Side-chain replacements in a minibinder for a DUF3368 domain-containing protein

The target is a DUF3368 domain-containing protein from Thermoprotei.

Target sequence: MHTRESLRVVLNTSPPIVLVKLGILKEALNLFSEVEVPRGVLEEIERRRDEVYRELTKLIAKGKIHVEDIRKRLPRLGLGESSVIFLALVKNKVVILDDKRARKLARELGLEVIGTLSILKKLYEKGILKEAPNTLYRHLVEMGFYIDKELFDKVFREGSS

Starting binder sequence: DDDDFDDDDEEDFEDQEKIFESLYDFLAKRLKRLQKLLEKSDDDSEVKKRLKQEIKFLKKLLKMAKKQIKKLRRKRRRRRRRRR

Modelled complex:
């Protein structure tokens, strides 16, 4: 048994959306020692006008998620993605990003990058995410989180169950 | 990670340069702000210690951003020559 991750992370917009819709956001936060969200991401989530914002604000009120007052845009990137990168650079944190362009920029800046799929895999390994992988894949597609099927299968097949 | 074919940014070394320039400007402004706070700090060793650590980190990031800007400017000059 290895130690629990002591990662301090900055979340972009898509990870909390996926995790709320799977009903496991609160449990997912326990993977990390500190979770931050820049105001730019919070604004993007607020504009959806759905349950994701309500769940986030509950966790913020409980001190499980910390909001940082960073709201900045870069060319060719969204407000959320840009804000995540700016926050990570000043806080030396790991970024949770899924967009290929944003991930590439973050890596060029020397930031450690992980994706939502990696989080889901870890939750599956810990027994927190209990859906069978094929059911999970269909769920992700239905909620609009598109992943290459071959990549998904590789991640979930190669990881021990 | 998954950057197998990373020469597809043919279009926008200029955009990438502007991205790093924006990052540099942001970090430089933050560095100045923290240096000012360090000057105003009392002898509270914990606050001063955190400020000094953060300032050191920011200086490292500024150096990295400047290196990327220089690299992108060279790539733009090389691309212009190859298109002749």
């Amino acid at each position: 048994m290895h130690t629990r991750e002591s990662l301090r992370v900055v979340l972009n917009t898509s990870p909390p959306i996926v995790l709320v819709k799977l009903g496991i956001l609160k449990e997912a936060l326990n993977l990390f020692s500190e979770v931050e969200v820049p105001r730019g991401v919070l604004e993007e989530i607020e504009r959806r006008r759905d349950e994701v914002y309500r769940e986030l604000t509950k966790l913020i009120a409980k001190g499980k998620i910390h909001v940082e007052d960073i709201r900045k845009r870069l060319p060719r990137l969204g407000l959320g993605e840009s804000s995540v990168i700016f926050l990570a650079l000043v806080k030396n944190k790991v970024v949770i990003l899924d967009d290929k362009r944003a991930r590439k920029l973050a890596r060029e800046l020397g930031l450690e990058v992980i994706g939502t799929l990696s989080i889901l895999k870890k939750l599956y390994e810990k027994g927190i995410l209990k859906e069978a992988p094929n059911t999970l894949y269909r769920h992700l597609v239905e909620m609009g989180f598109y992943i290459d099927k071959e990549l998904f299968d590789k991640v979930f097949r190669e990881g021990s169950s | 990670d998954d950057d197998d074919f990373d020469d597809d940014d043919e279009e926008d070394f200029e955009d990438q340069e502007k991205i790093f320039e924006s990052l540099y400007d942001f970090l430089a402004k933050r560095l100045k702000r923290l240096q000012k706070l360090l000057e105003k700090s009392d002898d509270d060793s914990e606050v001063k210690k955190r400020l000094k650590q953060e300032i050191k980190f920011l200086k490292k990031l500024l150096k990295m951003a400047k290196k990327q800007i220089k690299k992108l400017r060279r790539k733009r000059r090389r691309r212009r020559r190859r298109r002749r």

All structures and binding effects described here are computed predictions, with no experimental measurement behind them.

Round 1 tests L23P. Leu23, in the binder's first helix, rests against target Leu74, Phe86 and Leu109. The result is a large predicted loss, and the starting design remains the baseline. The variant cannot be placed reliably on the target. Proline lacks a backbone amide hydrogen and has less reach than leucine, so it probably both distorts the helix and vacates a hydrophobic patch.

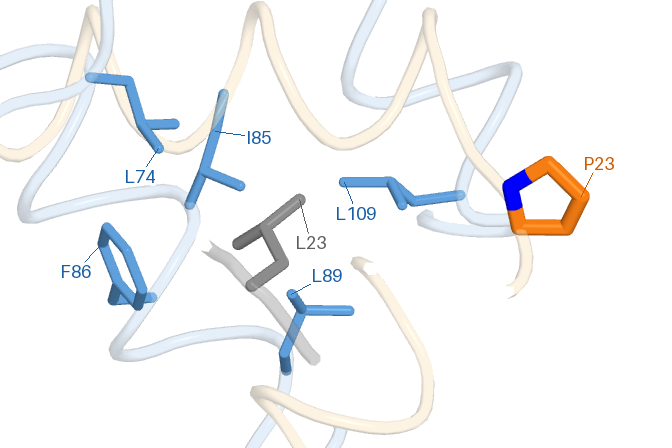
L23P overlaid on the baseline pose near target Leu74, Phe86 and Leu109, with the old side chain in gray, the new one in orange and target residues in blue. Here and below, any dashes link polar atoms that lie close in one sampled model; the description keeps to bonds found in a majority of the models.

Round 2 combines F57Y/Q68Y in the second helix. Binder Phe57 grazes target Leu89 and Asn92, while Gln68 only brushes target Glu108. The pair is predicted to bind worse and is dropped. No dependable binding mode emerges. One replacement adds a hydroxyl and the other a bulky ring, and this round cannot separate their effects.

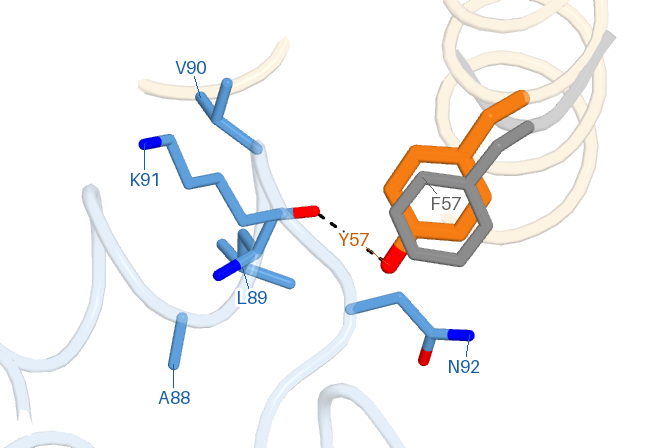
F57Y beside target Leu89 and Asn92.

In round 3 the replacement is I19L. Ile19 of the first helix lies against target Leu74, Pro75 and Leu105. The calculation disfavors it, so isoleucine stays. The variant's position on the target is uncertain. Leucine is just as large and about as hydrophobic but branches farther from the backbone, which suggests a problem of shape.

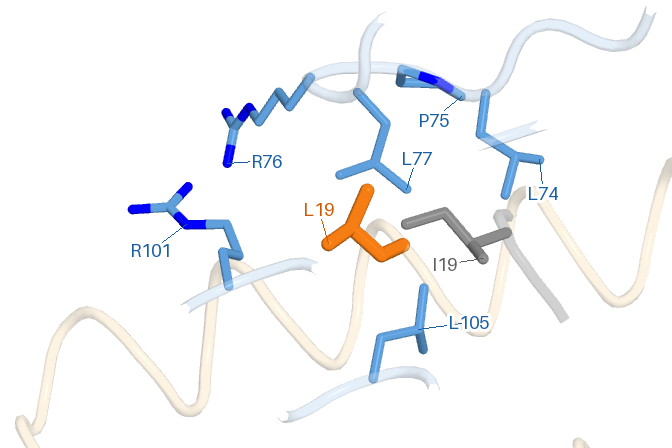
I19L among target Leu74, Pro75 and Leu105.

Round 4 tries L27M, at a first-helix position with no persistent target contact. Predicted binding is essentially unchanged, and the baseline keeps leucine. Met27 does reach target Leu89, as a flexible nonpolar chain readily can, but the added contact brings no evident benefit.

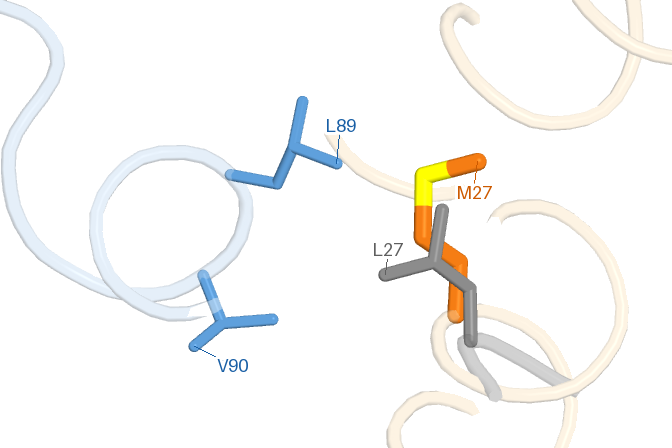
L27M near target Leu89 and Val90.

Round 5 pairs Q16N/L37Q, both in the first helix, where neither original residue touches the target consistently. The calculation is indifferent to the pair, and it is not kept. The new side chains also stay clear of the target, which probably explains the tolerance. Elsewhere, binder Phe20 loses touch with target Leu105 at no apparent net cost.

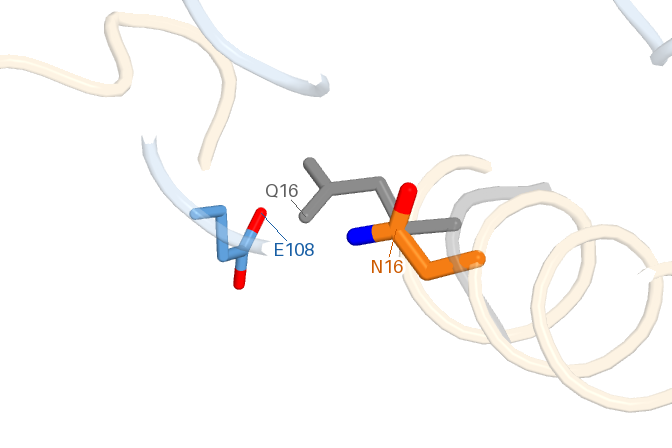
Q16N with target Glu108.

Round 6 takes Q68Y by itself, replacing the glutamine that brushes target Glu108. It is expected to reduce affinity and is set aside. Again the model settles on no clear arrangement. A rigid aromatic ring may suit this charged edge less well than a flexible amide. Q68Y could thus account for the loss in round 2, leaving the effect of F57Y unknown.

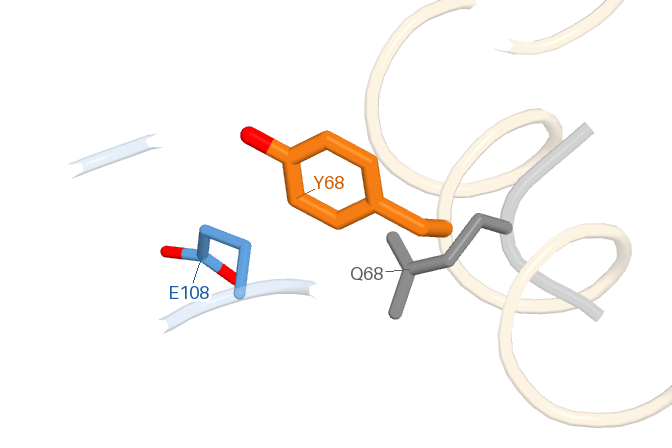
Q68Y next to target Glu108.

Round 7 introduces E11G/L61I. Glu11 in the binder's first helix forms a salt bridge with target Arg76, and Leu61 in the second contacts target Leu89. The predicted effect is negative, and neither replacement is retained. There is no trustworthy complex to inspect. Glycine removes the charge and loosens a helix, while isoleucine reshapes a nonpolar contact and favors helices less than leucine does. Either could be responsible.

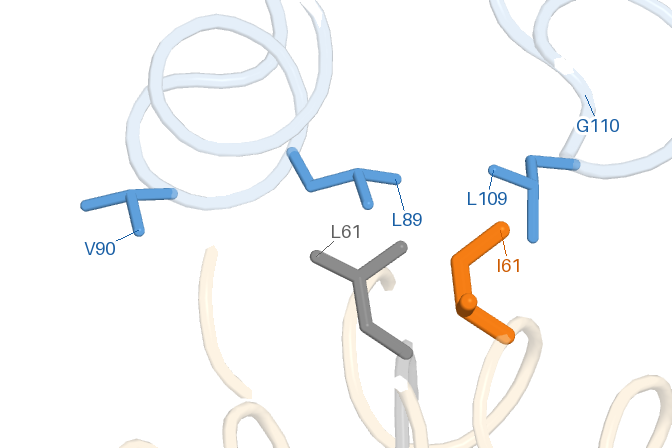
L61I near target Leu89 and Leu109.

Round 8 makes the replacement S22I. Ser22, in the first helix, is only in marginal contact with target Leu74 and Phe86. This variant is predicted to bind better and becomes the baseline. Ile22 settles against Leu74 and Pro75 in a target loop. The likely reason is that a larger hydrocarbon side chain covers nonpolar surface that the small, polar serine leaves exposed, extending the patch around binder Ile19 and Leu23.

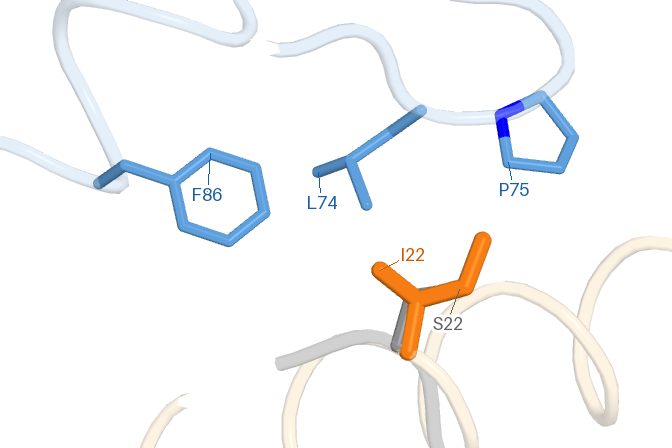
S22I with target Leu74, Pro75 and Phe86.

Round 9 applies D12E/L27K to the first helix. Binder Asp12 makes a salt bridge with target Arg76, and in the current baseline Leu27 leans on target Leu89. A large predicted loss follows, and the pair is discarded. The variant finds no well-defined position on the target. Since glutamate preserves the charge at 12 and methionine is tolerated at 27, a charged lysine beside Leu89 is the more plausible cause, though neither replacement is tested alone.

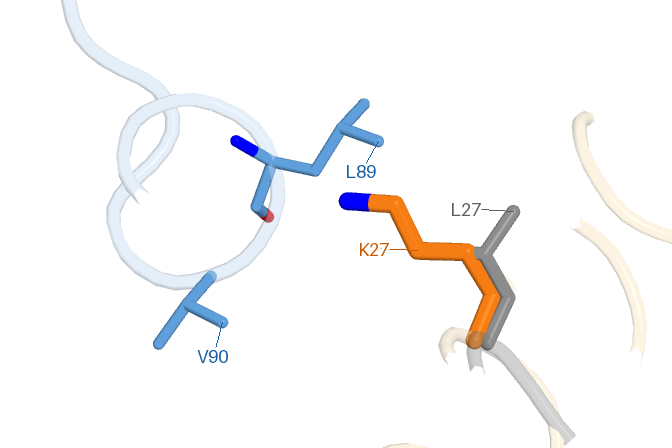
L27K overlaid on the baseline pose near target Leu89 and Val90.

Round 10 examines D15E. Asp15 of the first helix lies against target Arg76 and forms a salt bridge with it. The longer acid is disfavored by the calculation, so aspartate remains. Glu15 keeps both interactions and also reaches target Pro75, so the contacts do not explain the loss. The extra methylene may make the side chain more costly to hold in place.

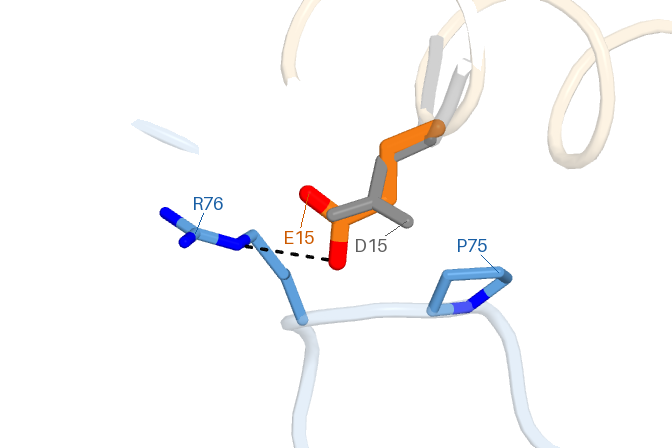
D15E beside target Pro75 and Arg76.

Round 11 turns to F26L. The ring of Phe26, in the first helix, meets target Lys72, Phe86 and Val90. The variant is predicted to bind far worse, and the baseline stands. Its placement is too uncertain to yield contacts. Leucine is still hydrophobic, but it probably cannot cover the same surface as a broad, flat ring or replace the aromatic contact with Phe86.

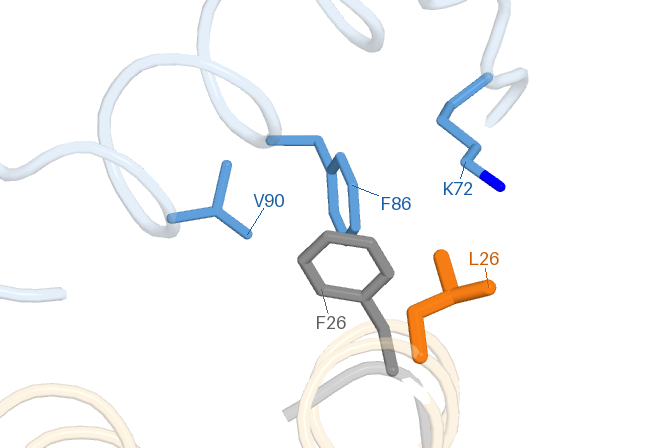
F26L among target Lys72, Phe86 and Val90.

Round 12 tests M64N in the second helix, where Met64 rests on target Leu109. The outcome is a predicted gain, and the replacement joins S22I in the baseline. Asn64 still touches Leu109 and adds a hydrogen bond to its backbone. Leu109 ends a target helix, where backbone carbonyls often lack partners, so a short amide plausibly fits well. Binder Gln68 also closes on target Glu108, and binder Phe26 exchanges its contact with target Lys72 for one with Leu89. These shifts may contribute.

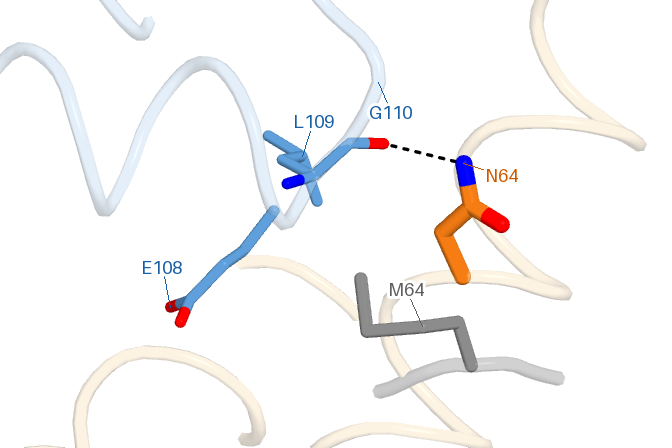
M64N with target Glu108, Leu109 and Gly110.

Round 13 returns to Ile19 with I19K. The isoleucine still touches target Leu74, Pro75 and Leu105. No appreciable change in affinity is predicted, and Ile19 is retained. Lys19 keeps Leu74 and Pro75, gives up Leu105 and hydrogen bonds to the backbone of Pro75. Meanwhile binder Phe20 gains target Glu108, Leu23 gains Leu105, and Leu61 loses Leu109. Lysine's slender chain may adapt to the loop in a way the forked leucine of round 3 cannot, with the hydrogen bond offsetting lost packing.

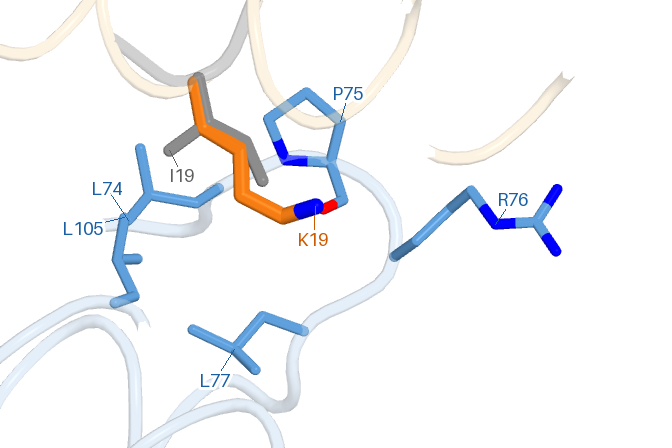
I19K near target Leu74, Pro75 and Leu105.

Round 14 tries L23F. In this baseline, binder Leu23 sits against target Leu74 and Phe86. The predicted effect is strongly negative, so leucine is kept. No convincing complex forms. The ring is probably too bulky for the space, and together with the proline result this suggests that the site needs a helix-compatible side chain of about leucine's size.

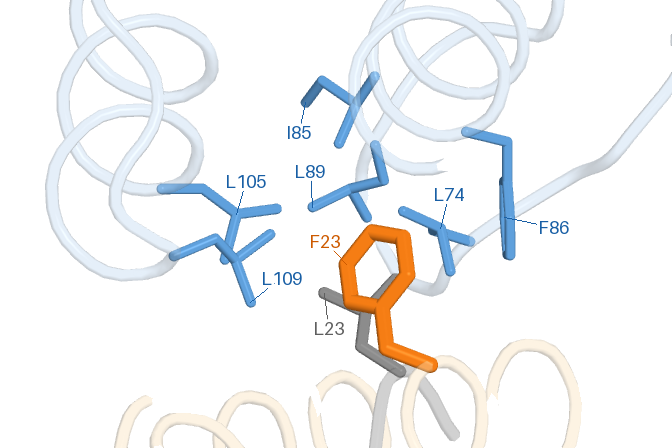
L23F among target Leu74, Phe86 and Leu109.

Round 15 combines R50A/K60R in the second helix, where neither Arg50 nor Lys60 has a lasting target contact. The pair is expected to enhance affinity and is adopted. Ala50 stays off the target, whereas Arg60 hydrogen bonds to the backbone of target Gly110. Arginine's long reach and guanidinium donors suit an exposed loop carbonyl, making this bond a plausible source of the gain. Alanine could also help by stabilizing the helix, and the two effects are not separated.

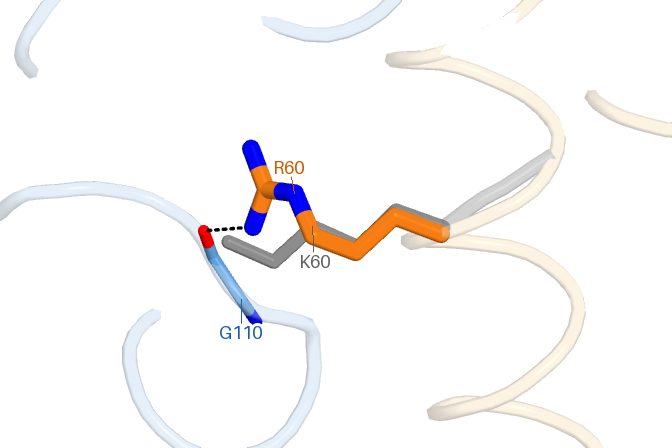
K60R beside target Gly110.

The best design overall carries S22I/R50A/K60R/M64N. It is predicted to bind far better than the starting design, and its interface is modelled with confidence.

Final binder sequence: DDDDFDDDDEEDFEDQEKIFEILYDFLAKRLKRLQKLLEKSDDDSEVKKALKQEIKFLKRLLKNAKKQIKKLRRKRRRRRRRRR

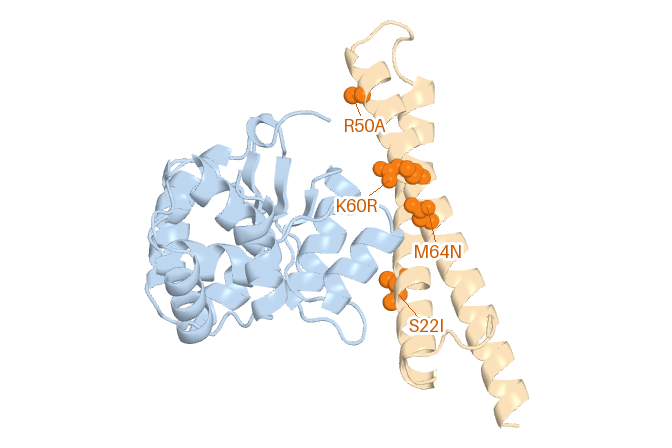
The final complex, with the target in pale blue, the binder in pale orange and the side chains that differ from the start as orange spheres.

The predictions favor a closely fitted hydrophobic face on the binder's first helix. Ile19 and Ile22 cover target Leu74 and Pro75, Phe20 meets Leu105 and Leu109, and Leu23 fits among Leu74, Phe86 and Leu109. Phe26 spreads over target Phe86, Leu89 and Val90, with Leu27 also on Leu89. From the second helix, Phe57 contacts target Leu89, Asn92 and Leu111, and Leu61 contacts Leu109. The clearest preferences are for a nonpolar side chain larger than serine at 22, leucine at 23 and an aromatic ring at 26. Lysine at 19 and methionine at 27 are tolerated without predicted benefit.

Around that face, the calculations favor polar groups of suitable reach. Binder Asp15 pairs with target Arg76, and Gln68 lies against Glu108. Binder Arg30, Arg60 and Asn64 hydrogen bond to the target backbone at Val90, Gly110 and Leu109, respectively, although Arg30 is never varied and Arg60 is tested only alongside Ala50.

The predictions argue against proline or phenylalanine at 23, leucine at 19 or 26, glutamate at 15 and tyrosine at 68, and less certainly against lysine at 27. Several of these look conservative, so on this target a side chain's length and shape appear to matter as well as its chemical class.